# Reshaping a nanobody against a YD repeat protein

The starting design was a nanobody (VHH) whose framework and CDRs lay across a helical stretch and the neighbouring strands of a YD repeat-containing protein from Prevotellaceae. All structures and binding effects described here were computed, and none were measured.

Target, possibly a single domain: MESIITAATVLTMYFNAINSNDANYMYNGDMEDGVVNKIEVYAQNADQQMTQKMEYRYEYDEQGRLSNKEMLSWDEAKKMWKKSTRLSYKYYKNGYNVEVSQWNDEKQAYDLPSEVTLYRQVAPTLTSVKTYKMNETQDNMYLSSRMMVMESLDSHLLATNN

Starting nanobody: QVQLQESGGGLVQAGGSLRLSCAASGSISSINLMGWYRQAPGKEREFVAGIVSPTYTAYADSVKGRFTISRDNDTVYLQMNSLKPEDTAVYYCAAIESLRGGRFGKNVYWGQGTQVTVSS

Co-folded model of the target and the binder:
């Protein structure tokens, strides 16, 4: 489990995204000097006509760590991008939090986080993962799951934490 | 239209090294990313290493510190050191076309693959 998510991590995600055997999906990365700022996804039919267009936007903090990932879909009828979901990353000495927020069209803003996952390294090969969810009245978050993740034997012996 | 030709695969003993090469030809002016993927028998194809210009690289965790990707013009290389039996796979070169607006075309070009076999 990596302790931070960097521009290199996002570049790896882009390379993984293009690893599709489905010729109906195409991926375009918008990047400067290897830093991915945006990934656009196009779905097309057999006649090579675009049927869907989606976009992932990436923002980084001053230390080059991923701070936000925003997901949007193209609304063809309105000729505009429709916001959907935002992931926000907060970093600490021994881990990080990922907050998930949904776009509220009525408010034209993201709601309070619906879900927060806490990743904490509790031992050299052991990571605690706790997920909290927002209650229906949106005034408290409750623990919905807890798990402990052990690193794989081969890969973590050769890799270092970023 | 882009064509990719891999070479450098073969049989090697564990702990050994191989250097894969992939030469791109054809209409290559729009290719901004190249990379290597591999597929072991009975498994899904997985990312190995990728490069954007000479200084920006990405690696799968399983190969970090052992594999090095590099690029010289339209040829990409994968130096594979400290090979393990788990590295046995068909290795595929990929070239990724940038599509900024406009008409769609083929986004990813694949080579036919080169077999790497690591014996214990």
């Amino acid at each position: 489990m990596e302790s931070i998510i960097t521009a290199a991590t996002v570049l790896t995600m882009y390379f993984n995204a293009i690893n599709s055997n489905d010729a109906n999906y195409m991926y375009n990365g918008d990047m400067e000097d290897g830093v991915v700022n945006k990934i656009e996804v196009y779905a097309q039919n057999a006649d090579q006509q675009m049927t869907q267009k989606m976009e992932y936007r990436y923002e980084y903090d001053e230390q080059g760590r991923l701070s936000n990932k925003e997901m949007l879909s193209w609304d063809e009828a309105k000729k505009m991008w429709k916001k959907s979901t935002r992931l926000s990353y907060k970093y600490y000495k021994n881990g990080y939090n990922v907050e998930v927020s949904q776009w509220n069209d009525e408010k034209q803003a993201y709601d309070l986080p619906s879900e927060v996952t806490l990743y904490r390294q509790v031992a050299p090969t052991l990571t605690s993962v706790k997920t909290y969810k927002m209650n229906e009245t949106q005034d408290n978050m409750y623990l919905s799951s807890r798990m402990m993740v052990m690193e794989s034997l081969d890969s973590h012996l050769l890799a270092t934490n970023n | 239209q882009v064509q990719l030709q891999e070479s450098g695969g073969g049989l090697v003993q564990a702990g050994g090294s191989l250097r894969l090469s992939c030469a791109a030809s054809g209409s290559i002016s729009s290719i901004n990313l190249m990379g290597w993927y591999r597929q072991a028998p009975g498994k899904e194809r997985e990312f190995v290493a990728g490069i954007v210009s000479p200084t920006y690289t990405a690696y799968a965790d399983s190969v970090k510190g052992r594999f090095t990707i590099s690029r010289d013009n339209d040829t990409v290389y994968l130096q594979m050191n400290s090979l393990k039996p788990e590295d046995t796979a068909v290795y595929y070169c990929a070239a990724i076309e940038s599509l900024r607006g406009g008409r769609f075309g083929k986004n990813v070009y694949w080579g036919q693959g080169t077999q790497v076999t690591v014996s214990s």

Residues are numbered sequentially along each chain, without an antibody numbering scheme. The nanobody's L33, Y37, F47, V52, A58 and I96 covered a largely hydrophobic patch around the target's L11, T12, Y14, F15 and I18. Framework R45 hydrogen-bonded to target N19 and N21, while CDR3 reached the strands near target M26. This design served as the first lead.

## L33→F

Replacing L33 in CDR1 with phenylalanine was expected to hurt badly. The leucine had nestled against the target's Y14, F15 and M31, whereas the variant could not be docked with confidence. A rigid ring may be too bulky for that space.

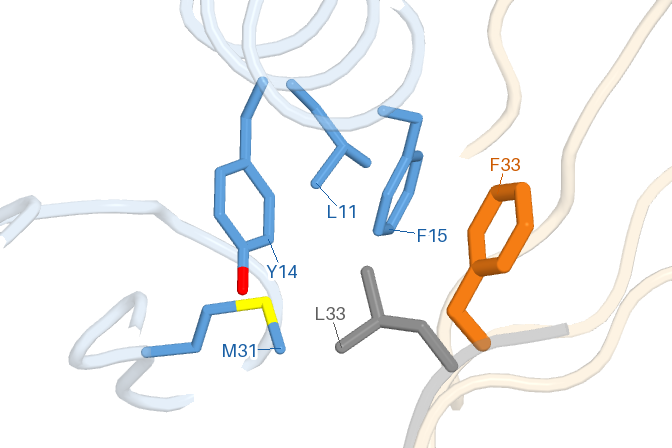
L33→F beside target L11, Y14, F15 and M31, with the old side chain gray, the new one orange and target residues blue. Only one of the repeated predictions is pictured each time, with dashes for its possible hydrogen bonds; the text counts only contacts that most of the models share.

## F104→N

F104→N, in CDR3, was predicted to be harmless. The ring had rested on target M26, Y42 and M50, while asparagine only grazed Q48 and M50. The pose shifted, and the nanobody's Y56 moved from target D33 to A7 and L11, which may have offset the lost packing.

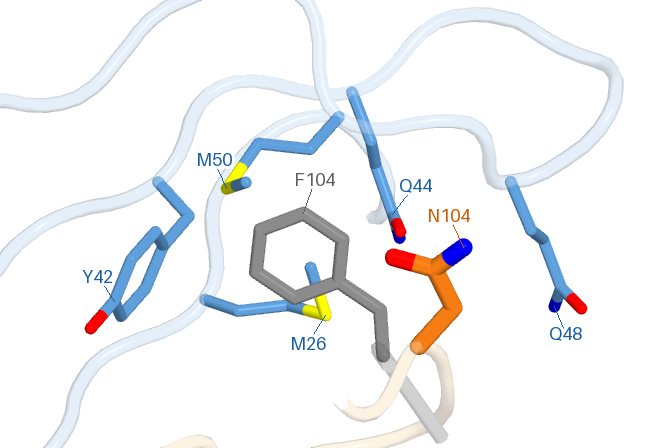
F104→N with target M26, Y42, Q48 and M50.

## G50→N

With G50→N in CDR2, predicted affinity was far lower. Glycine had just brushed target F15, and no reliable binding arrangement emerged with asparagine. There is probably little room for a polar side chain so close to that ring.

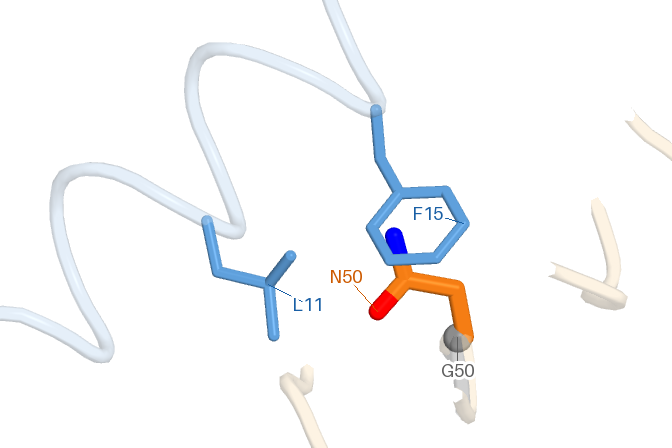
G50→N near target L11 and F15, with the variant laid onto the earlier pose.

## T57→P, A58→L and G105→T

Together, T57→P, A58→L and G105→T ranked much worse. A58 had sat against target L11 and T12, while T57 and G105 lightly touched L11 and M26, respectively. The variant's placement was uncertain. Crowding by leucine or backbone strain from the other replacements could each be responsible.

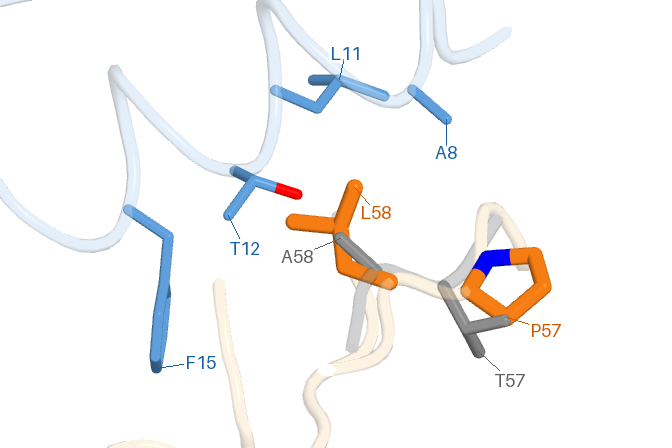
A58→L and T57→P beside target A8, L11, T12 and F15.

## V52→L

The CDR2 replacement V52→L was expected to help. Valine had contacted target L11 and M31, and leucine kept only M31, which the nanobody's L33 let go. Nearby, Y56 left target D33 to lie against A7 and L11 and hydrogen-bond to the A7 backbone. The benefit may therefore have come from resettling the loop against the helix. This variant became the current lead.

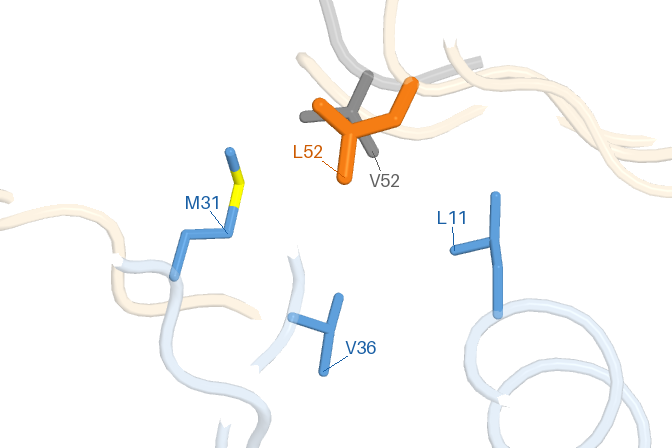
V52→L with target L11, M31 and V36.

## F104→E

Predicted affinity was lower with F104→E. In the current lead, F104 occupied a different spot than at the start, among target Y14, G29, D30, M31 and V36, with a backbone hydrogen bond to G29. Glutamate lay against M50 instead, in a shifted pose. The nanobody's G102 lost its backbone bond to target M31, and R103 its salt bridge to E40. A negative charge may be unwelcome near this acidic part of the target.

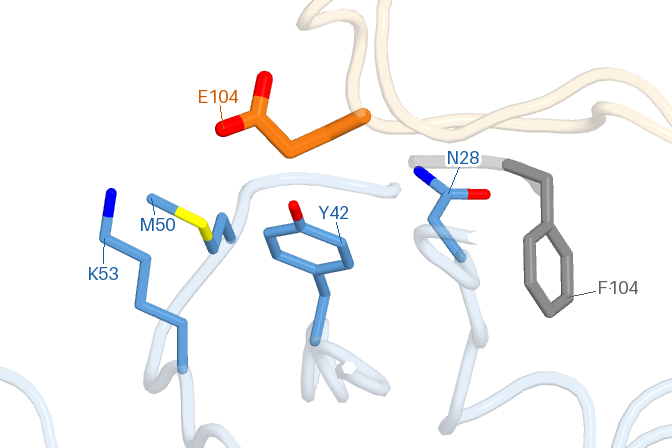
F104→E with target N28, Y42, M50 and K53, and the old binder laid onto the new pose.

## I51→T, L52→F and T55→K

The combination of I51→T, L52→F and T55→K was predicted to be harmful. Position 51 still skimmed target F15, and position 55 had no lasting contact either way. F52 touched target G34 as well as M31, but the nanobody's Y56 lost its hold on A7 and L11. That loss is a plausible cause, though it cannot be assigned to one replacement.

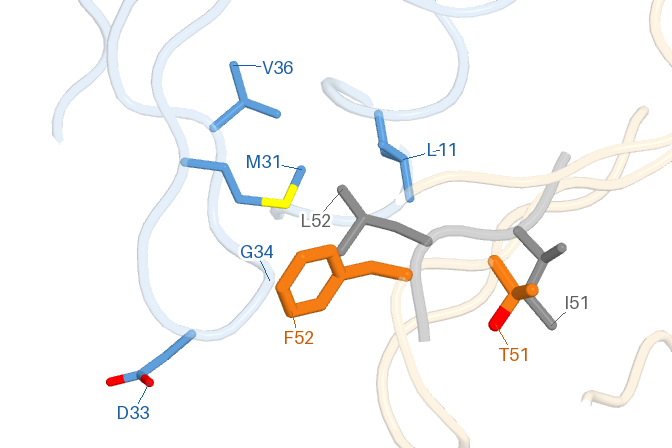
L52→F and I51→T near target L11, M31, G34 and V36.

## G102→K

G102→K, in CDR3, ranked about level with the current lead. Glycine's backbone hydrogen bond to target M31 disappeared, and lysine found no stable partner. As the pose shifted, the nanobody's N32 and L33 met M31 and its L52 met G34, while Y56 released target V36. These exchanges apparently balanced out.

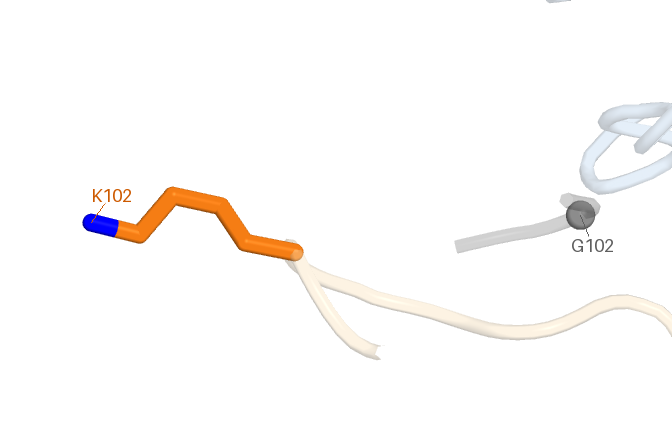
G102→K with the old binder laid onto the new pose and no target residue close enough to draw.

## L33→F, A58→I and Y59→S

Combining L33→F, A58→I and Y59→S gave much lower predicted affinity. L33 had lain against target Y14 and F15, A58 against L11 and T12, and Y59 at the edge of T12. The variant had no convincing docked position. L33→F alone had done similar damage to the starting design, so this says little about the other replacements.

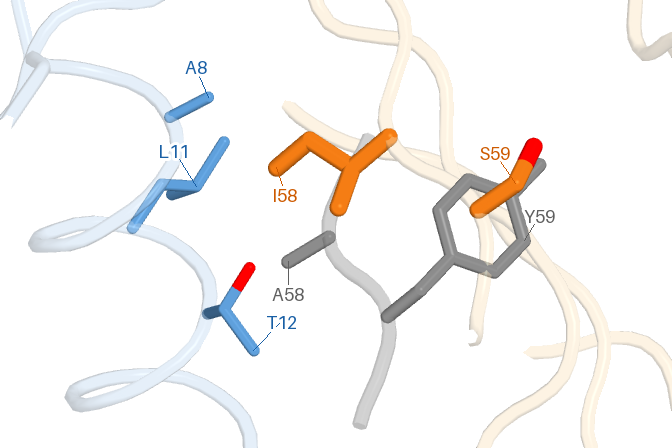
A58→I and Y59→S beside target A8, L11 and T12.

## T57→Q, I96→W and F104→T

A variant carrying T57→Q, I96→W and F104→T ranked far worse. T57 had brushed target A8 and L11, I96 had fitted against Y14 and I18, and F104 had sat between Y14 and the segment around D30. The new complex could not be modelled confidently. Tryptophan may have overfilled the isoleucine's space, but its effect was not isolated.

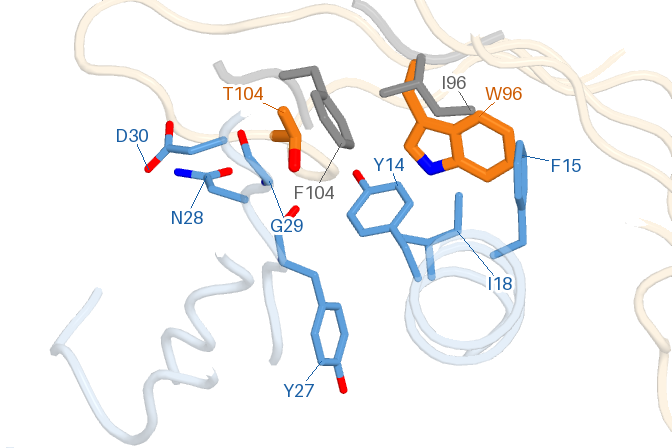
F104→T and I96→W near target Y14, F15, I18 and G29, with the variant laid onto the earlier pose.

## L33→M, M34→A and G35→N

Three adjacent CDR1 replacements, L33→M, M34→A and G35→N, were predicted to be very harmful. All the original residues had bordered target F15, L33 closely and the others lightly. No dependable pose remained. The group may have disturbed the fit around F15 or, by removing the usually buried M34, the nanobody's own core.

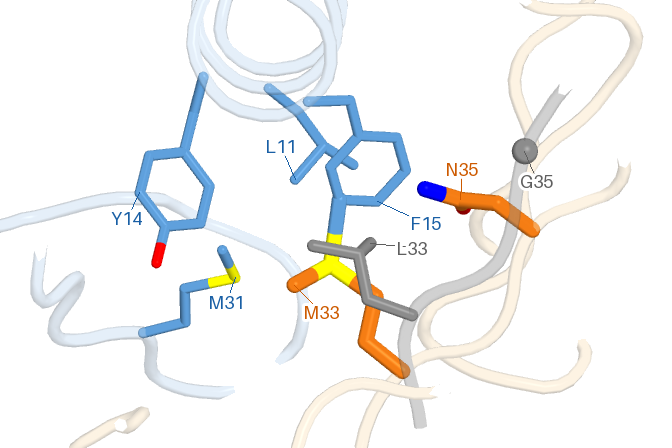
L33→M and G35→N with target L11, Y14, F15 and M31.

## T57→L

On its own, T57→L was expected to hurt. Both side chains made only glancing contact with target A8 and L11, so the interface does not explain the drop.

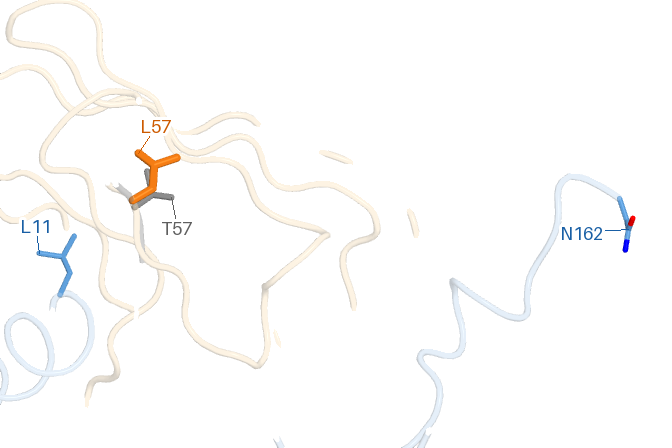
T57→L near target L11 and N162.

## I96→S

Predicted affinity fell steeply with I96→S in CDR3. Serine formed a hydrogen bond to target Y14 but gave up isoleucine's packing against Y14 and I18, and the nanobody's R103 came off target D30. The new bond probably could not repay the loss of hydrophobic cover on the helix.

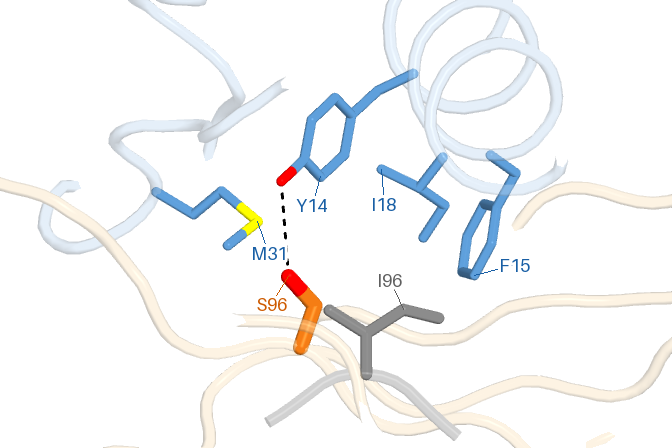
I96→S with target Y14, F15, I18 and M31.

## Y56→L, G102→K and F104→K

Made together, Y56→L, G102→K and F104→K ranked better. Y56 had spanned target A7, L11 and G34 through V36, bonding to the backbones of A7 and V36. Leucine lacked those bonds but packed against A7, A8 and V35. In the shifted pose, the nanobody's L52 gained target G34 and V35, and L33 regained M31.

CDR3 gave up its backbone bonds to target G29 and M31 and its salt bridge to E40, leaving K102 grazing Y42 and K104 against Q49. Closer hydrophobic packing by CDR2 may explain the gain, as might added positive charge near an acidic surface. G102→K alone had been neutral, and the others were never tested singly. All three were carried forward as the current lead.

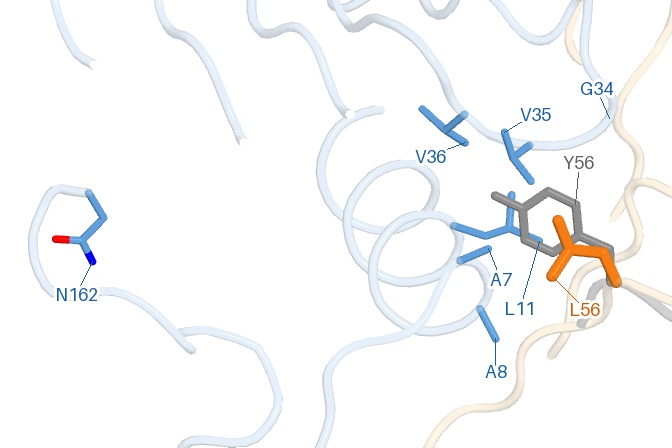
Y56→L with target A7, A8, L11, G34, V35 and V36.

## N32→M, L56→N and K104→W

With N32→M, L56→N and K104→W, predicted affinity was lower. Position 32 kept its contact with target M31. N56 traded packing on A7, A8 and V35 for a hydrogen bond to the G34 backbone. W104 reached M26 and M50 in addition to Q49, while the nanobody's N107 lost target N21 and M26. The lost packing at position 56 is one possible cause among several.

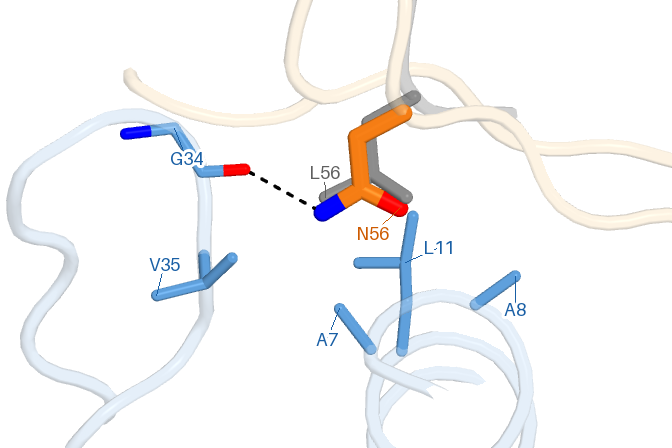
L56→N beside target A7, A8, L11, G34 and V35.

## The final design

The best design carried V52→L, Y56→L, G102→K and F104→K. It ranked far better than the start, with a confidently predicted interface.

Final nanobody: QVQLQESGGGLVQAGGSLRLSCAASGSISSINLMGWYRQAPGKEREFVAGILSPTLTAYADSVKGRFTISRDNDTVYLQMNSLKPEDTAVYYCAAIESLRGKRKGKNVYWGQGTQVTVSS

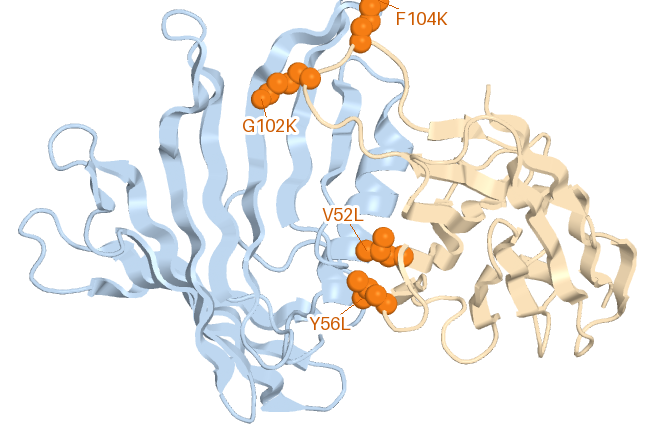
The final complex, with the target pale blue, the nanobody pale orange and side chains that differ from the start as orange spheres.

## What this target wants from a binder

The predictions favor closely fitted hydrophobic cover over the target's L11, Y14, F15 and I18. In the nanobody, that meant leucine at 33, isoleucine at 96 and glycine at 50, supported by Y37, F47 and A58. Leucines at 52 and 56 extended the cover to target M31, V35, A7 and A8, although L56 was only tested alongside other replacements.

Polar contacts ringed this patch in the final model: the nanobody's R45 with target N19, K64 with E2, R100 with E32, and N107 with N21 and Y27. These positions were never varied. CDR3 positions 102 and 104 were more forgiving, and both accommodated lysine.

The predictions argue against phenylalanine at 33, asparagine at 50, leucine at 57, serine at 96 and glutamate at 104. Enlarging A58 also looks risky, though that evidence came only from combined replacements.